# Shaping a minibinder against a DUF814 domain

The target was a DUF814 domain-containing protein from Gemmatimonadota, possibly a single domain of a longer chain. Its binding site combined an exposed strand with neighbouring arginine-rich loops.

Target sequence: MDIWVGRGAKSNDQLTFRESAPDDVWLHARGAAGAHVVLRWSQAERPPATDLEEAALLAAWHSRARGSAVVPVDWTRRKYVRKPRGSAPGLVVVMRADTIMARPDPISERRLRSGW

Starting binder, 67 residues: SEREAFLEALSAYLDEEDGFSLAALRAYVLEQPELEDPEASIEFFEENIEVSEDGTITWRGASLKDQ

Predicted structure:
């Protein structure tokens, strides 16, 4: 499963709005500055739990919250992520989301790195 | 439902207006005939948003399970 991680505000916008499909899964650590993460799962059913958990770990690790033992990560379909016209890079409005709890650690992140 | 009507109004606001502000959203929503209580909907939205340090705004008034 392909997991893509943005590398800054402009990279986040490009990943989210130019390189993702509407039904791909989008993730971001709640309340923290952090990467937009896209799980390339463009199917109507919920993604496999393990893929969702791995993407959430990456979102938590690539955020200012990664020092916490547990990080709430919001996830949604990319089509529910909206970019207000003229807004600053990285600013989005998420219209629907659920939350998954992530436990960021460097060993798990290193294992997943080969997929991005 | 009133929640779904609000989501449609929010979506239309984002399509039609530049930028995002709660004051402008409130003014837009008060003009939408599909909402029975637009002031309550705006108050609920304002009470249930999370603003991240990087400016990302997430509203938790609707979940993916509501589809």
């Amino acid at each position: 499963m392909d997991i893509w991680v943005g590398r800054g505000a402009k990279s986040n916008d490009q990943l989210t709005f130019r390189e993702s499909a509407p039904d791909d899964v989008w993730l971001h650590a709640r309340g923290a500055a952090g990467a937009h993460v896209v799980l390339r799962w463009s199917q109507a059913e919920r993604p496999p739990a393990t893929d969702l958990e791995e993407a959430a770990l990456l979102a938590a690790w690539h955020s200012r919250a990664r020092g916490s033992a547990v990080v709430p990560v919001d996830w949604t379909r990319r089509k529910y992520v909206r970019k207000p016209r003229g807004s600053a890079p990285g600013l989005v409005v998420v219209m629907r989301a659920d939350t998954i709890m992530a436990r960021p650690d460097p060993i798990s992140e290193r294992r997943l790195r080969s997929g991005w | 439902s009133e929640r779904e009507a609000f989501l449609e109004a929010l979506s239309a606001y984002l399509d039609e207006e530049d930028g995002f502000s709660l004051a402008a959203l409130r003014a837009y929503v008060l003009e939408q005939p599909e909402l029975e209580d637009p002031e309550a909907s705006i108050e609920f939205f304002e009470e249930n948003i999370e603003v991240s340090e990087d400016g990302t705004i997430t509203w938790r008034g609707a979940s993916l399970k509501d589809q």

The binder's second strand paired with the target's backbone at Val92 and Val94. Its first helix lay across target Arg82, Pro84, Val93 and Met95, and its tail reached target Tyr80 and Asp98. All structures and binding effects described here were computed, and none was measured. Each trial was compared with the baseline, the best design up to that point.

## The rim of the interface

Trial 1 made the mutation Glu4Leu in the binder's first helix, where the glutamate had formed a salt bridge with target Arg96. Predicted binding was essentially unchanged, and the baseline stayed. Leucine only grazed Arg96, while binder Leu7 gained contact with it. The salt bridge was probably dispensable, as exposed ion pairs often are.

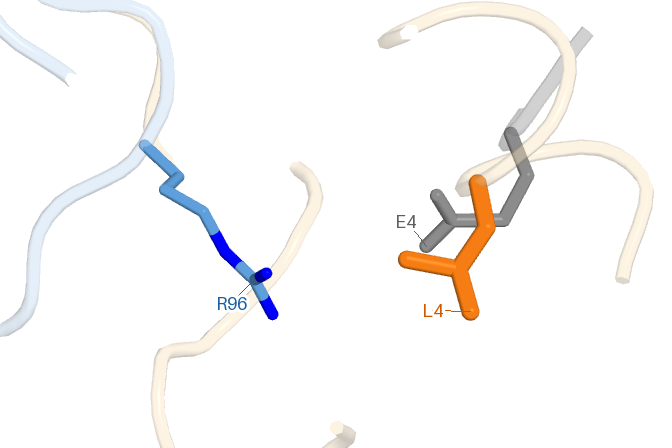
Glu4Leu beside target Arg96, with the old side chain gray, the new one orange and target residues blue. Dashes in these pictures mark polar contacts in a single prediction; only those that persist from model to model count as bonds in the text.

Trial 2 combined Glu17Leu and Glu53Asp in two binder loops. Glu17 had hydrogen-bonded through its backbone to target Arg85, while Glu53 had touched target Ala32 and Ala33 and paired with Arg64. Predicted affinity fell, and both mutations were dropped. The complex could not be modelled reliably. The shorter aspartate might have struggled to reach Arg64, but neither mutation was tested alone.

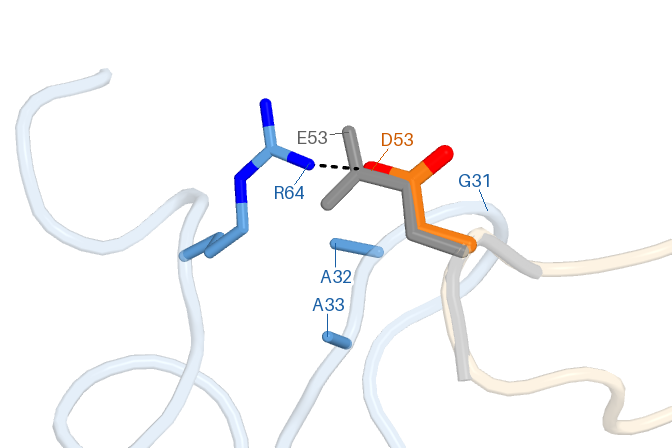
Glu53Asp with target Gly31, Ala32, Ala33 and Arg64.

Trial 3 tried Glu17Val, again replacing the binder residue whose backbone had bonded to target Arg85. The mutation was predicted to be harmless but offered no gain, so it was not kept. Valine hardly reached Arg85, and binder Asp15 and Asp18 made new contacts with it, apparently compensating.

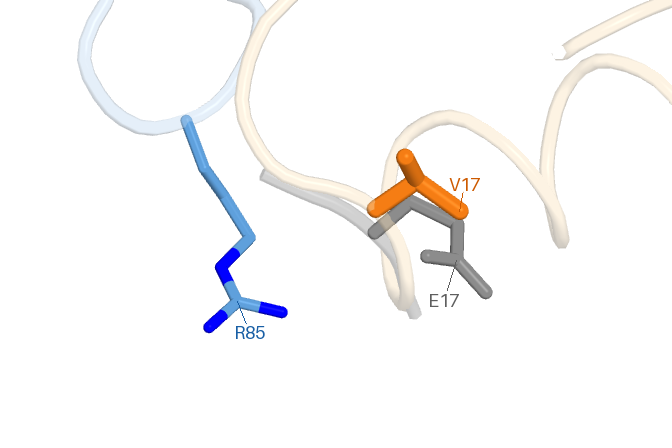
Glu17Val near target Arg85.

In trial 4, Ala62Ser altered a binder loop residue that had rested against target Arg96 and shared a backbone hydrogen bond with Ala97. The modelled interaction held steady, as did the baseline. Serine hydrogen-bonded to Arg96 in place of those contacts, seemingly an even trade.

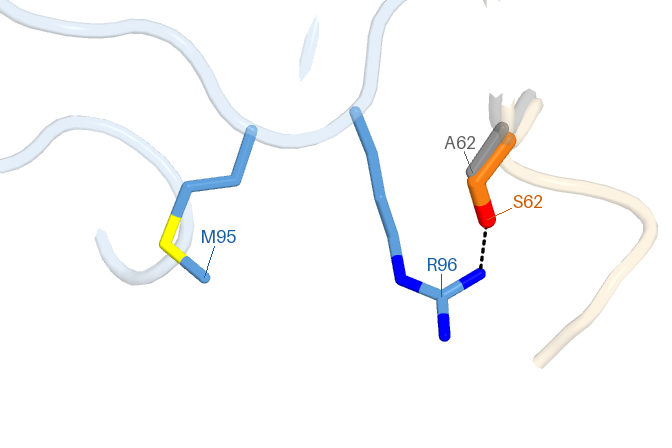
Ala62Ser with target Met95 and Arg96.

## The binder's strands and their flanks

Trial 5 paired Thr58Arg in the binder's second strand with Leu64Val in its tail. Thr58 had touched target Val94, and Leu64 had nestled among target Trp75, Thr76, Tyr80 and Asp98. The calculation disfavored the pair, which was discarded. Arginine gained a salt bridge to target Asp74 but approached the like charge of Arg30. Valine lost both aromatic neighbours and a backbone bond to Asp98. Either mutation could have been responsible.

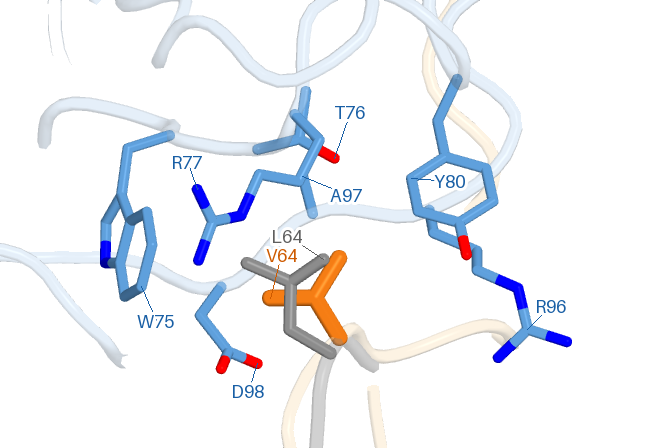
Leu64Val with target Trp75, Thr76, Tyr80, Arg96, Ala97 and Asp98.

Trial 6 introduced Ser52Asp in the binder's first strand, where serine had touched target Gly31 and hydrogen-bonded to its backbone. Predicted affinity barely moved, and serine stayed. Aspartate bonded to target His28, but binder Asp54 lost its bonds to His28 and Gly34. One aspartate seemed simply to take over from the other.

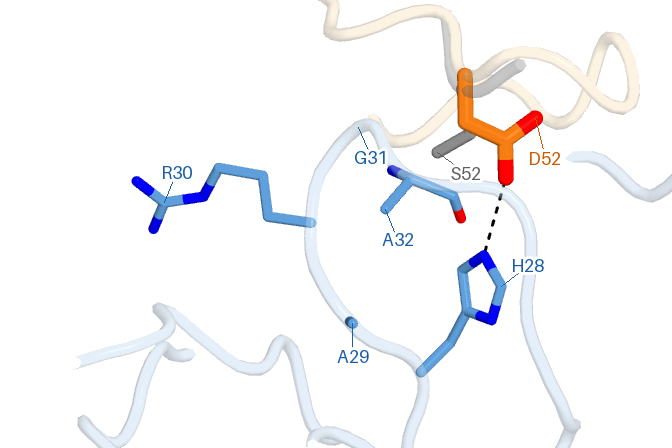
Ser52Asp with target His28, Arg30, Gly31 and Ala32.

Trial 7 made Thr56Val in the binder's second strand. Threonine had touched target Val92 and hydrogen-bonded to the backbone of Gly90. Predicted affinity rose, and this design became the baseline. Valine lay against target His28 and Val92, and binder Gly55 gained a backbone bond to Val92, extending the strand pairing. Valine resembles threonine with a methyl replacing the hydroxyl, so nonpolar contact was probably worth more here than the lost hydrogen bond.

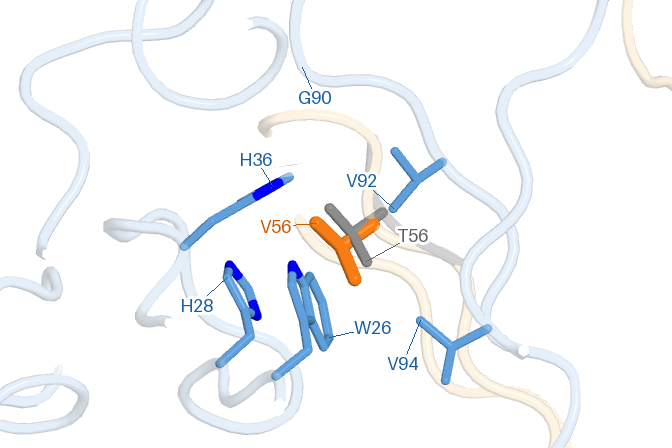
Thr56Val with target Trp26, His28, Gly90 and Val92.

Trial 8 brought together the binder mutations Glu17Phe and Thr58Met. Glu17 by then only brushed target Arg85, and Thr58 touched target Val94. The modelled interaction got stronger, and both were carried forward. Phenylalanine remained at the margin, whereas methionine spanned target Asp74 and Val94, and binder Val56 gained contact with target Trp26. Better packing along the strand was a plausible cause, although the pair was never separated.

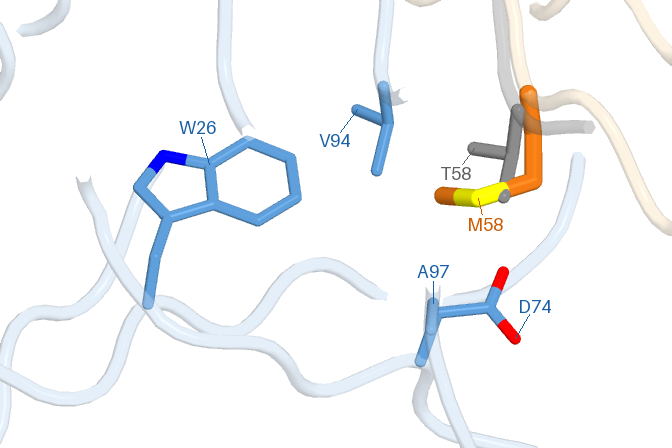
Thr58Met with target Trp26, Asp74, Val94 and Ala97.

Trial 9 combined Glu4Arg with Val56Thr. Binder Glu4 had paired with target Arg96, and Val56 had touched target Trp26, His28 and Val92. Predicted binding was far weaker, and neither mutation was kept. Arginine found no lasting partner, threonine retained only Val92, and binder Gly55 lost its backbone bond. This reversal of trial 7 probably explained part of the fall, and a positive charge near Arg96 may have added to it.

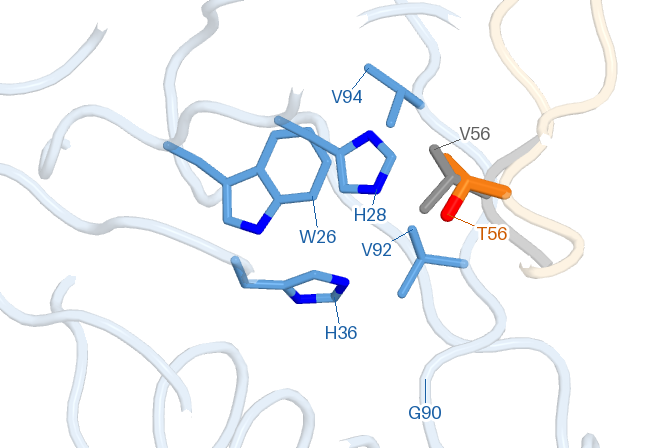
Val56Thr with target Trp26, His28, Gly90 and Val92.

Trial 10 placed Glu50Lys and Ser52Asn in the binder's first strand. Glu50 had skimmed target Arg30, and Ser52 had leaned on Gly31. The pair was predicted to be very harmful and was set aside. Both new residues touched Gly31, and asparagine hydrogen-bonded to its backbone and to target His28, while binder Val56 lost target Trp26. The contacts did not readily explain so large a fall, though lysine near Arg30 might have been repelled.

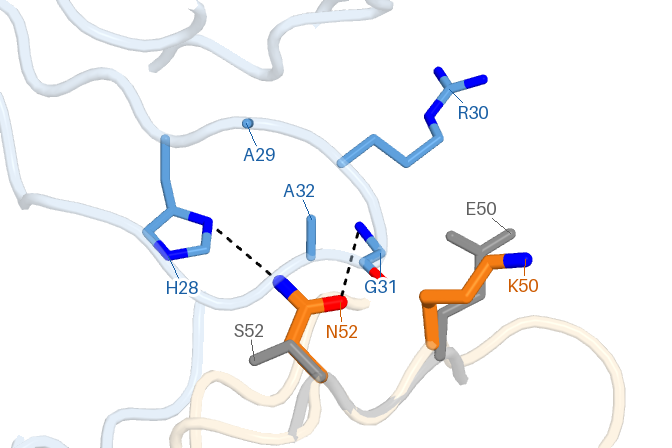
Ser52Asn and Glu50Lys with target His28, Arg30, Gly31 and Ala32.

## The tail and the hairpin turn

Trial 11 tested Ser63Asp in the binder's tail, where the serine's backbone had bonded to target Arg96. Predicted affinity dropped, so serine remained. Aspartate made no stable contact, binder Ala62 lost its bond to target Ala97, and binder Leu64 slipped off target Trp75 and Thr76. A negative charge near target Asp98 may have unsettled the tail.

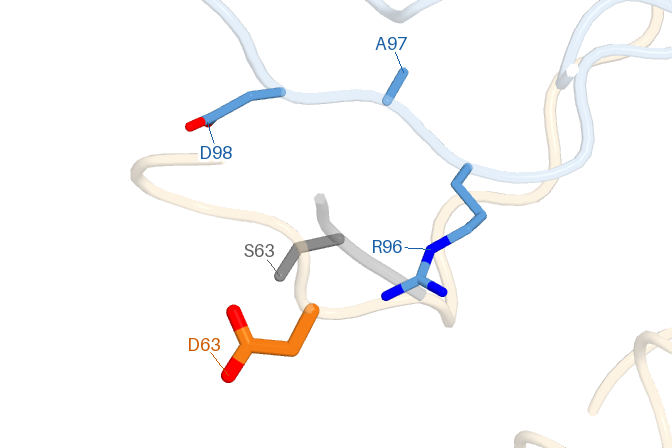
Ser63Asp with target Arg96, Ala97 and Asp98.

Trial 12 joined Leu7Trp in the binder's first helix to Asp54Tyr in its hairpin turn. Leu7 had touched target Met95, while Asp54 had touched target Ala33 and hydrogen-bonded to His28 and the Gly34 backbone. The calculation strongly disfavored the combination, and the baseline stood. Tryptophan kept Met95 and added target Tyr80, but tyrosine retained only Ala33. The lost hydrogen bonds were a possible cause, as was crowding by either large ring.

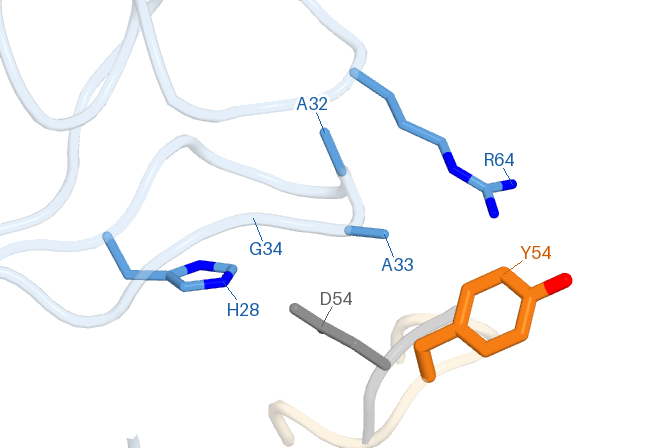
Asp54Tyr with target His28, Ala33, Gly34 and Arg64.

Trial 13 made Leu64Asp, replacing the binder leucine that sat among target Trp75, Thr76, Tyr80, Ala97 and Asp98. The modelled interaction got weaker, and leucine was retained. Aspartate had no persistent contact, and binder Glu4, Leu14 and Val56 each lost one too. A charged group was probably ill suited to a partly aromatic pocket bordered by an acid.

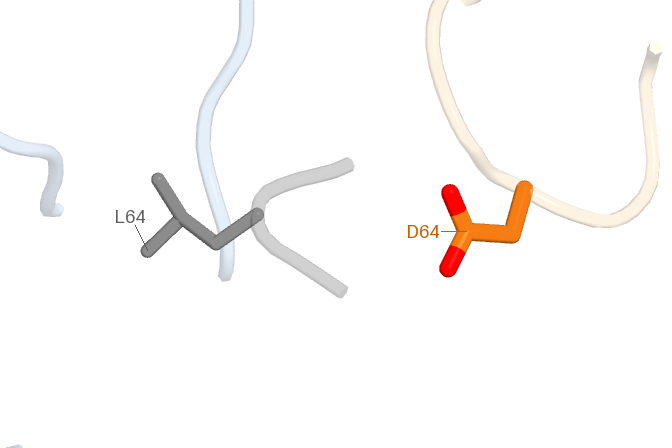
Leu64Asp, with the old binder laid onto the new pose and no target residue close enough to draw.

Trial 14 tried Leu64Phe, exchanging the binder's contact with that same target pocket for an aromatic one. Predicted binding was weaker, and the mutation was dropped. Phenylalanine kept most of the neighbours and added target Arg96, but lost Ala97 and the backbone bond to Asp98. Shape evidently mattered as well as hydrophobicity, with the flat ring perhaps fitting less snugly.

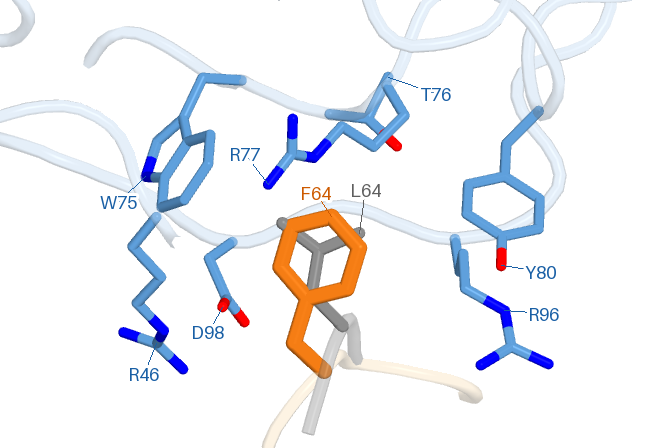
Leu64Phe with target Trp75, Thr76, Tyr80, Arg96 and Asp98.

## Along the shared sheet

Trial 15 introduced Trp59Tyr in the binder's second strand, where tryptophan had contributed a backbone hydrogen bond to target Val94. The mutation was predicted to be helpful and entered the baseline. Tyrosine preserved the bond and added contact with target Met95. The smaller ring probably settled more easily against the methionine, which binder Leu7 and Leu10 also covered.

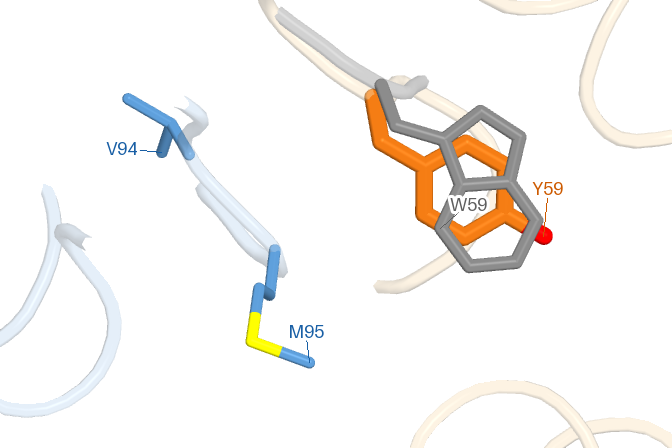
Trp59Tyr with target Val94 and Met95.

Trial 16 coupled Glu50Lys with Ser52Val, at binder positions that had grazed target Arg30 and touched Gly31, respectively. Predicted affinity fell steeply, and both were discarded. No trustworthy bound arrangement emerged. Lys50 was shared with trial 10, which made charge repulsion a suspect, but position 52 had changed both times.

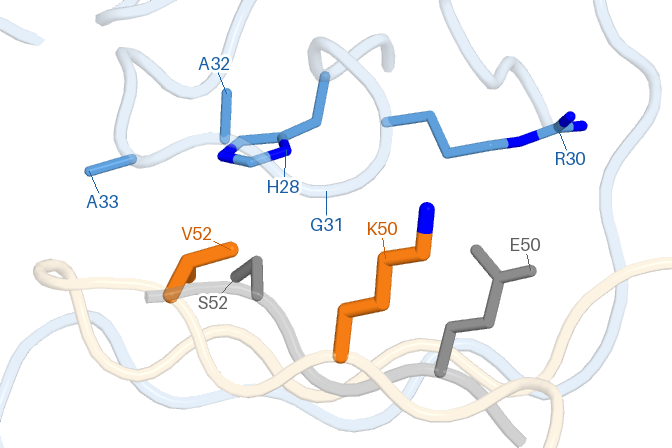
Ser52Val and Glu50Lys with target His28, Arg30, Gly31 and Ala32.

Trial 17 made Val56Asn, where the binder's valine had lain against target His28 and Val92. The modelled interaction became much weaker, so valine stayed. Asparagine hydrogen-bonded to the Val92 backbone, but the packing disappeared, as did the bonds from binder Gly55 to Val92 and binder Asp15 to target Arg85. As with threonine, a polar group seemed a poor substitute for nonpolar contact.

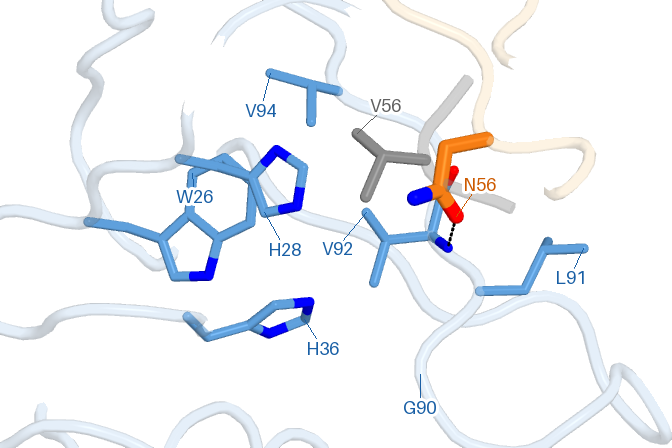
Val56Asn with target Trp26, His28, Gly90 and Val92.

Trial 18 tested Arg60Asn just beyond the binder's second strand. The arginine had lain against target Arg30, despite their like charges, and formed a salt bridge with target Asp74. This mutation was disfavored by the calculation and was not kept. Asparagine scarcely reached either residue, suggesting that the salt bridge and packing had outweighed the repulsion.

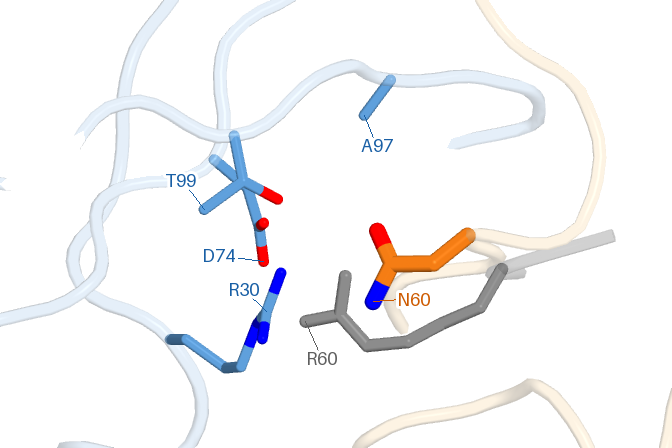
Arg60Asn with target Arg30, Asp74, Ala97 and Thr99.

## The interface as a whole

The best design came from trial 15 and carried Glu17Phe, Thr56Val, Thr58Met and Trp59Tyr. Its predicted binding was far stronger than the starting binder's, and its interface was modelled with confidence.

Final binder: SEREAFLEALSAYLDEFDGFSLAALRAYVLEQPELEDPEASIEFFEENIEVSEDGVIMYRGASLKDQ

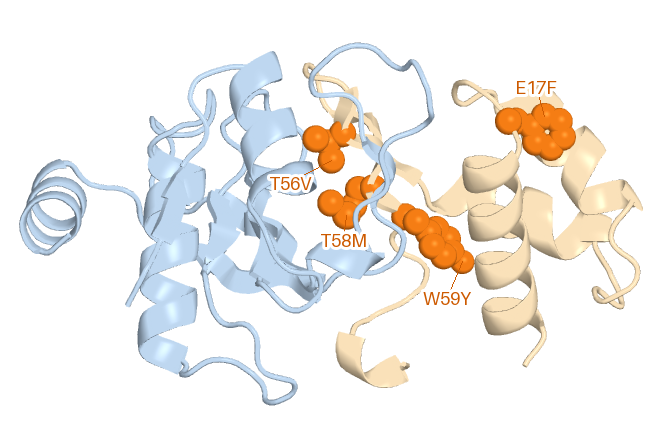
The whole final complex, with the target pale blue, the binder pale orange and side chains that differ from the start shown as orange spheres.

The predictions favored a binder that paired its backbone with target Val92 and Val94 and covered the adjacent surface with well-fitted side chains. At binder position 56, that meant nonpolar valine against target His28 and Val92. At 59 it meant tyrosine against target Met95, and at 64 leucine in the pocket by target Trp75 and Tyr80. Position 60 favored a long, positive side chain reaching target Asp74. Methionine suited 58, though its benefit was not isolated.

The best model also retained binder Leu7, Leu10, Leu14 and Phe20 over target Pro84, Val93 and Met95, and binder Asp15 and Asp18 against target Arg82 and Arg85. Binder Glu53 and Asp54 held target Arg64 and His28. None of these was mutated alone. Binder positions 4, 17, 52 and 62 each tolerated a substitution.

The calculations argued against polar residues at binder position 56, aspartate at 63 or 64, and phenylalanine at 64. Evidence from paired mutations also suggested caution with positive charges at 4 and 50, valine at 64, and large rings at 7 and 54. Across this site, the predictions favored close packing and intact backbone pairing over additional side-chain hydrogen bonds.